# Fitting a minibinder to a bacterial PTS EIIB domain

The surface this binder covers is a patchwork of helices and loops, rich in methionine and dotted with polar side chains, arginines and accessible backbone. It belongs to a bacterial PTS EIIB type-3 domain-containing protein.

Target sequence: MKTILLVCSAGMSTSLLVTKMEAAAKELGEETKIFALPFSDAPRVLEEVDCILLGPQVRFQKTAIEKLAASRKAGPIPVDVIDMRDYGTMNGKAVLAKALKMLG

The 90-residue starting binder: SNLSPKEFEERLKKYKAQQDAIAEEARKTGDAKELMEKAAKIVKEGRDNEDLAFLLMIHLYDNFLEVFGLKYIDEFLKFLKKLFDEVFGN

Co-folded model of the target and the binder:
Amino acid sequence: MKTILLVCSAGMSTSLLVTKMEAAAKELGEETKIFALPFSDAPRVLEEVDCILLGPQVRFQKTAIEKLAASRKAGPIPVDVIDMRDYGTMNGKAVLAKALKMLG
Amino acid sequence: SNLSPKEFEERLKKYKAQQDAIAEEARKTGDAKELMEKAAKIVKEGRDNEDLAFLLMIHLYDNFLEVFGLKYIDEFLKFLKKLFDEVFGN
Repeated sequence: MKTILLVCSAGMSTSLLVTKMEAAAKELGEETKIFALPFSDAPRVLEEVDCILLGPQVRFQKTAIEKLAASRKAGPIPVDVIDMRDYGTMNGKAVLAKALKMLG
Repeated sequence: SNLSPKEFEERLKKYKAQQDAIAEEARKTGDAKELMEKAAKIVKEGRDNEDLAFLLMIHLYDNFLEVFGLKYIDEFLKFLKKLFDEVFGN
């Protein structure tokens, strides 16, 4: 099972993106757990997640989240930022594909 | 364009307030098309700053979902793809 954390502002648009990603994962037969949290809550789940995607509206936090991800007890995990177009158009398939590539 | 942090915050606050008023009127009338069209004009007014325009588009997104849920979701998503291309595609 692949656990993907989205770090975004709270909002219904993020929940819709997660739903679209879940649909894409089901279509691909990928077993995933996909959920979103604000940046302040990310430390509490760090050991449970396999990668982190940042919403483009919080991309300024990338360096801080990378340091947190590098300090993870079970080893570092990849961090990247969701493409503005993919977020803005709710392209869950593309966002999922990015996460799967990061997990590699 | 280049906005000072203070000018950016003031514009964002002003534009979000305008979008909120549009959403509240659409809640009363049930007019989803009016919400989409009027709030999108505000996104376009912010296009001189890519971050401002993106934040306003996300605010439009959240306001629409808050008022209408998934009732008009297919029409809304088509509208947003066109809006994204208009604002960010050139």

Binder helix 3 lies across target M12, S13, P56 and Y87, while helix 4 covers much of the target stretch from M84 to M90. All structures and binding outcomes here are computational estimates, and none has been measured. Each variant is made from the best design so far and compared with it, and a mutation is carried forward only if it ranks better.

## 1. L77D

Binder L77, on helix 4, rests against target M90; what happens if it becomes aspartate? The variant ranks worse. D77 forms a salt bridge with target K20 but gives up M90, suggesting that the charge pair cannot repay the lost hydrophobic contact.

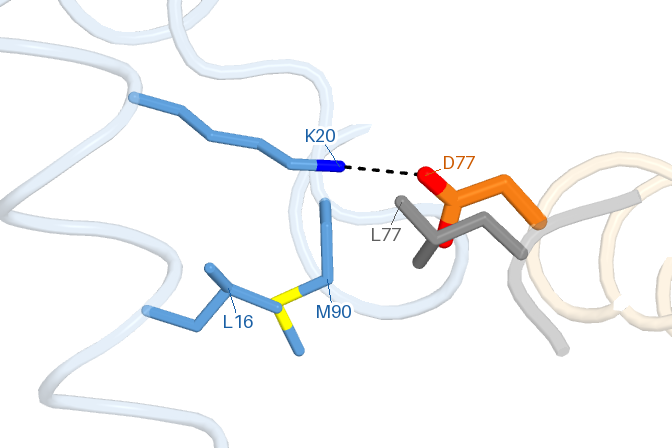
L77D beside target L16, K20 and M90, with the old side chain gray, the new one orange and the target residues blue. Throughout, dashed lines are the polar contacts of just the one model drawn; the text follows the consensus of the predictions, so the two can differ.

## 2. L55E

On helix 3, binder L55 only grazes target Q57, so how does glutamate compare? It ranks better, and L55E is carried forward. Both E55 and binder F54 now lie against target Q57. A polar side chain probably suits the glutamine's amide better than leucine does.

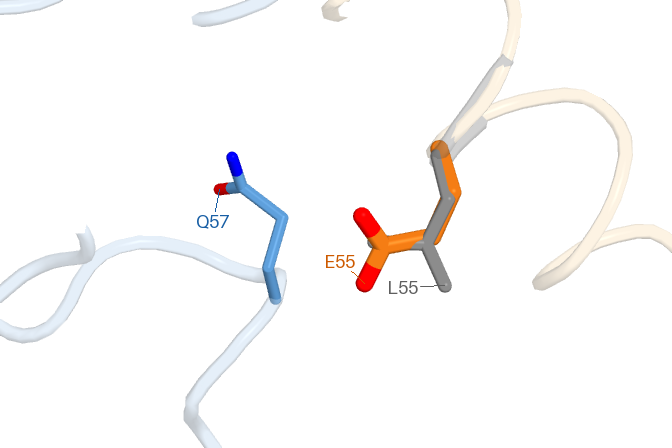
L55E beside target Q57.

## 3. M57H

What does histidine do in place of binder M57, which lies over target G88 from helix 3? The mutation is expected to help and joins the best design so far. H57 keeps that contact and hydrogen-bonds to the glycine's backbone. Glycine leaves its backbone accessible, which likely rewards a polar partner.

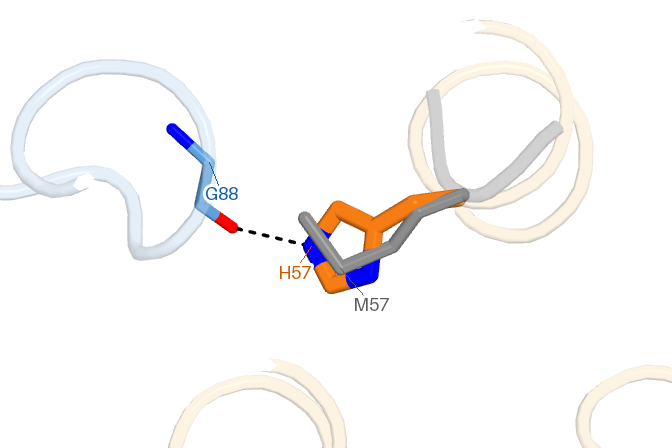
M57H beside target G88.

## 4. E66K

Binder E66, on helix 3, leans on target M12; does reversing its charge with lysine matter? The ranking hardly moves, so E66 stays. K66 only brushes M12, suggesting that neither this contact nor the charge contributes much.

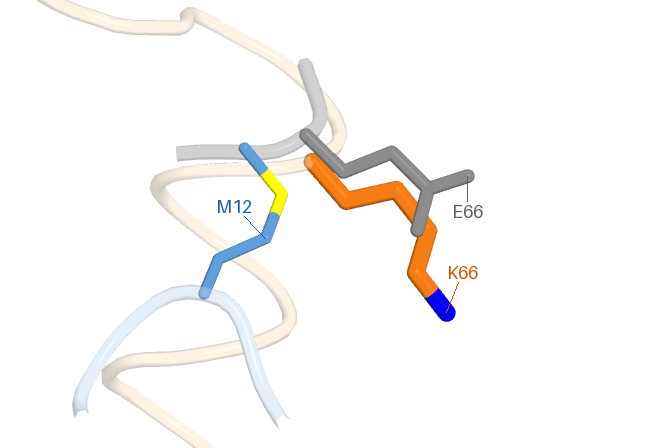
E66K beside target M12.

## 5. F54Y

Binder F54, on helix 3, nestles among target P56, Q57, M84, Y87 and G88. What comes of adding a hydroxyl to make tyrosine? The variant ranks about the same, and F54 stays. Y54 hydrogen-bonds to the backbone of target M84 and G88 but leaves Y87, while binder F88 loses target M84. The gains and losses may cancel.

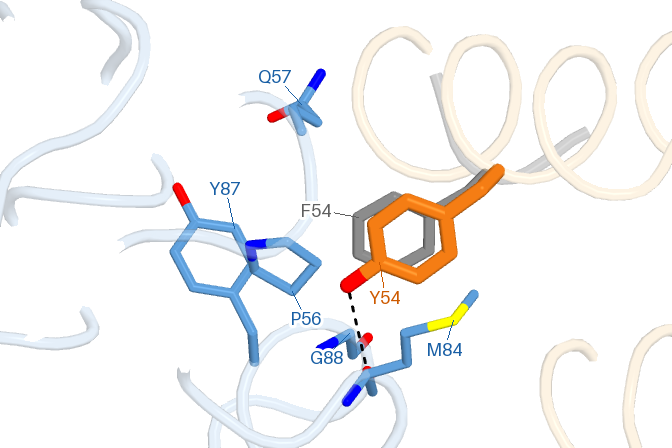
F54Y among target P56, Q57, M84, Y87 and G88.

## 6. F84S

How does serine fare in place of binder F84, the helix 4 ring covering target M84, R85, G88 and T89? It ranks far worse. The model cannot place this binder reliably, so there are no new contacts to interpret. A small polar side chain presumably leaves this broad patch uncovered.

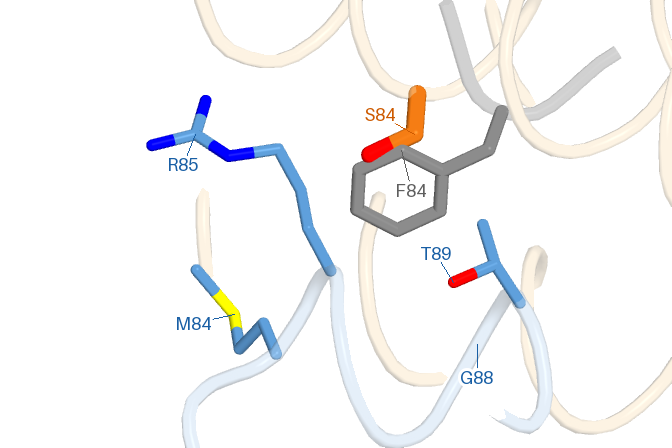
F84S with target M84, R85, G88 and T89.

## 7. D62E

On helix 3, binder D62 touches target G11 and hydrogen-bonds to the backbone of M12 and S13 and to the S13 side chain. Does the longer glutamate change anything? The ranking is essentially unchanged, so D62 remains. E62 makes the same hydrogen bonds, suggesting that the carboxylate matters more than its reach.

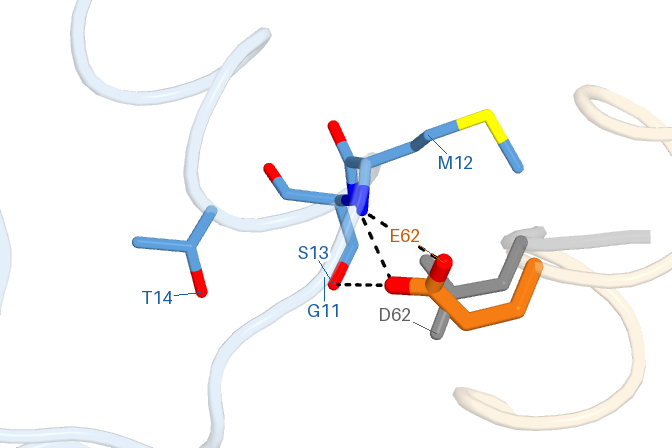
D62E beside target G11, M12, S13 and T14.

## 8. Y61K

What if lysine replaces binder Y61, which meets target S13, L16 and M90 from helix 3? The variant ranks about level and is not kept. K61 holds S13 and M90, loses L16 and hydrogen-bonds to the backbone of target Y87. That bond may offset the reduced packing.

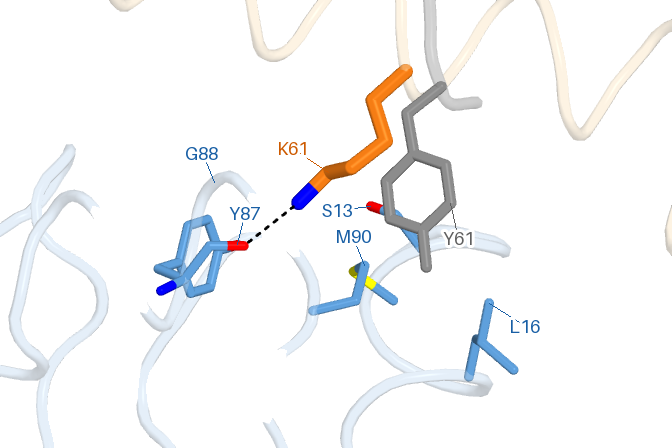
Y61K among target S13, L16, Y87, G88 and M90.

## 9. F54W

How does tryptophan suit the site of binder F54, bounded by target P56, Q57, M84, Y87 and G88? It is expected to hurt greatly. W54 touches the same residues, but binder E50 loses target M84 and binder E55 loses target Q57. The larger ring may push its neighbours off the surface.

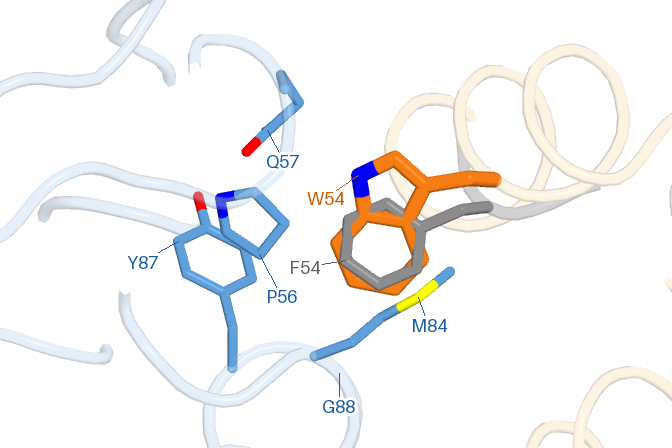
F54W among target P56, Q57, M84, Y87 and G88.

## 10. F54I

And what if binder F54, with those same partners, becomes isoleucine? This too ranks far worse. I54 reaches only target P56 and M84. Binder E50 and E55 lose their packing, and binder H57 loses its hydrogen bond to target G88. A short, branched side chain seems unable to seat the helix as a flat ring does.

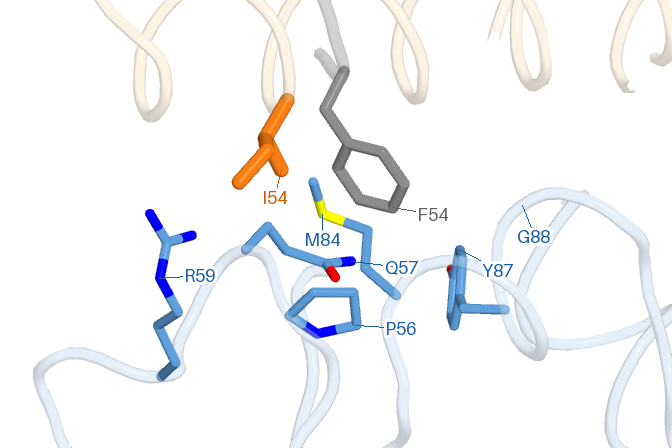
F54I among target P56, Q57, R59, M84, Y87 and G88.

## 11. I58Y

Binder I58, on helix 3, sits against target Y87; what follows from making it tyrosine? The variant ranks far worse, and no dependable arrangement of the complex emerges. Crowding by the ring is plausible, though there are no contacts to confirm it.

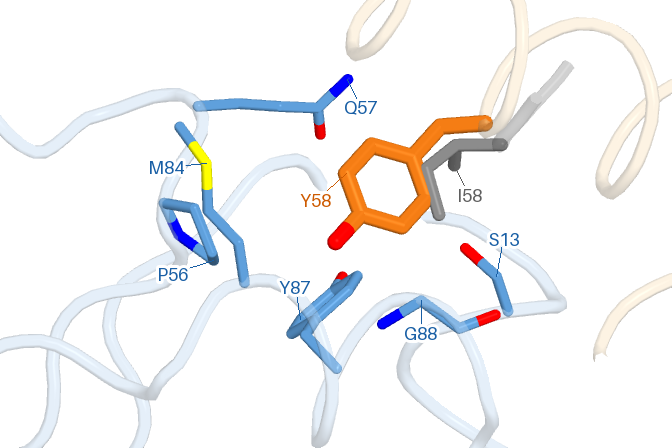
I58Y with target S13, P56, Q57, M84, Y87 and G88.

## 12. Y61I

What happens when binder Y61, still against target S13, L16 and M90, becomes isoleucine? The variant ranks far better and becomes the best design so far. I61 retains only S13, so the contacts do not explain the gain. Perhaps a compact hydrophobic side chain lets the helix settle more comfortably than the longer tyrosine or lysine.

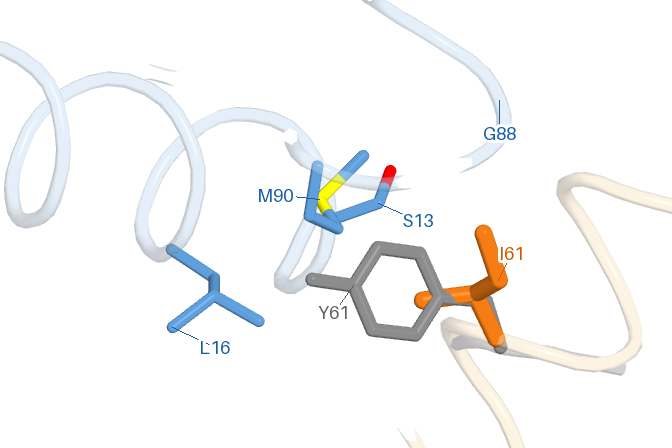
Y61I among target S13, L16, G88 and M90.

## 13. I73L

Binder I73, on helix 4, scarcely reaches target L16. Does its isomer leucine behave differently? The two rank about equally, and I73 stays. L73 does settle against L16, but this contact apparently adds little.

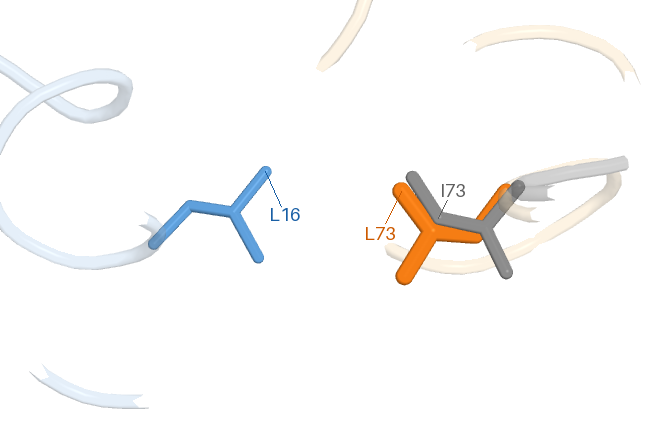
I73L beside target L16.

## 14. E55D

In the best design so far, binder E55 both rests on target Q57 and hydrogen-bonds to it; what does shortening it to aspartate do? Little difference is expected, so E55 remains. D55 keeps the hydrogen bond without the packing, and binder I58 now touches target Q57. Either acid seems an adequate partner for the amide.

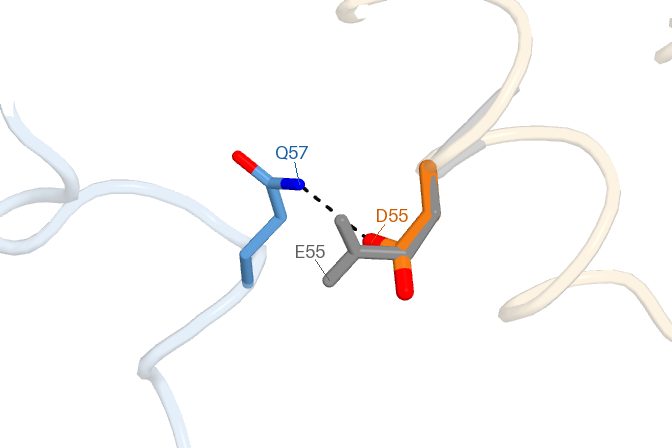
E55D beside target Q57.

## 15. F84M

How does methionine compare with binder F84 against target M84, R85, G88 and T89? It ranks about the same, and F84 is retained. The methionine covers the same residues, although binder E55 loses its hydrogen bond to target Q57. Taken with the serine variant, this suggests that the position needs hydrophobic bulk, with or without a ring.

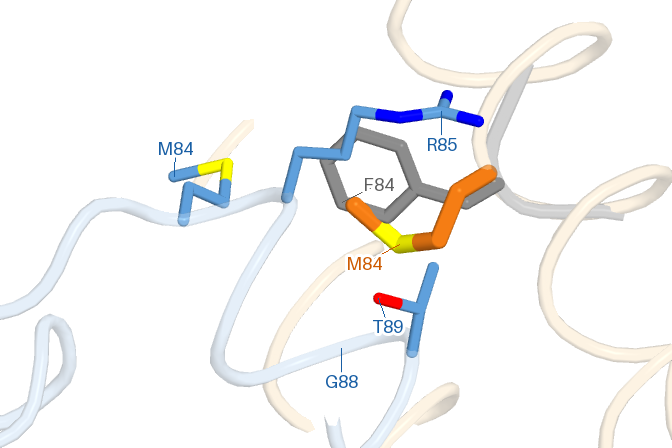
Binder F84M with target M84, R85, G88 and T89.

## 16. I58Y

With I61 now a helical turn away, how does tyrosine fare in place of binder I58, still against target Y87? Again it ranks far worse. Y58 spreads over target P56, Q57, Y87 and G88, but binder F54 loses target P56 and Q57, and binder E50 loses target M84. The new ring appears to compete for the space F54 needs.

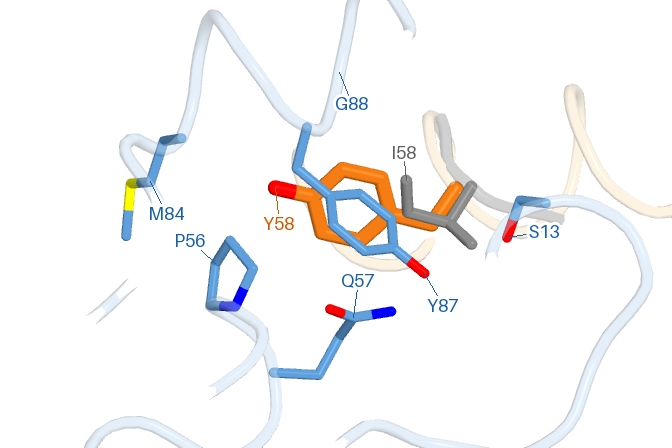
I58Y among target S13, P56, Q57, M84, Y87 and G88.

## The resulting design

The best design overall carries L55E, M57H and Y61I. It ranks far better than the start, and its interface is predicted with confidence.

Final sequence: SNLSPKEFEERLKKYKAQQDAIAEEARKTGDAKELMEKAAKIVKEGRDNEDLAFELHIHLIDNFLEVFGLKYIDEFLKFLKKLFDEVFGN

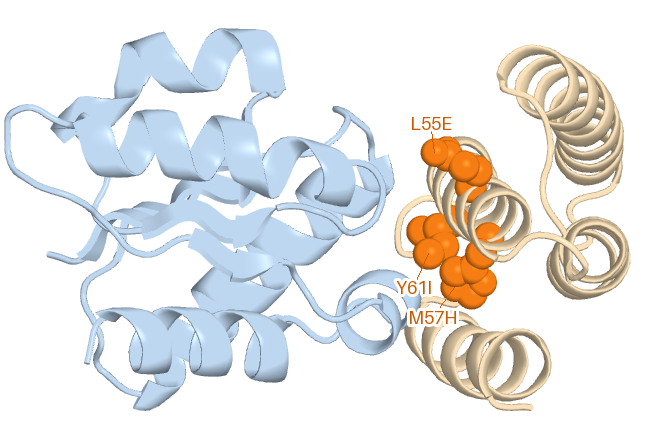
The whole final complex, with the target pale blue, the binder pale orange and side chains that differ from the start as orange spheres.

## What this target wants

The predictions favor a hydrophobic centre of well-matched sizes. Binder position 54 needs a single aromatic ring, phenylalanine or tyrosine, against target P56, Q57 and M84. Binder 58 suits isoleucine against target Y87, and binder 84 suits phenylalanine or methionine over target M84, R85, G88 and T89. Isoleucine is strongly favored at binder 61, and leucine is preferred to aspartate at 77.

Around that centre, they favor polar partners: histidine at binder 57 for the backbone of target G88, an acid at binder 55 for target Q57, and either acid at binder 62 for target M12 and S13. Modelled salt bridges join binder D51 to target R59 and binder D85 to target R85, though no variant tests them. Binder 66 and 73 tolerate the mutations tried.

The predictions argue against tryptophan or isoleucine at binder 54, tyrosine at 58 and a small polar side chain at 84. They also caution against valuing a new contact without checking what it displaces.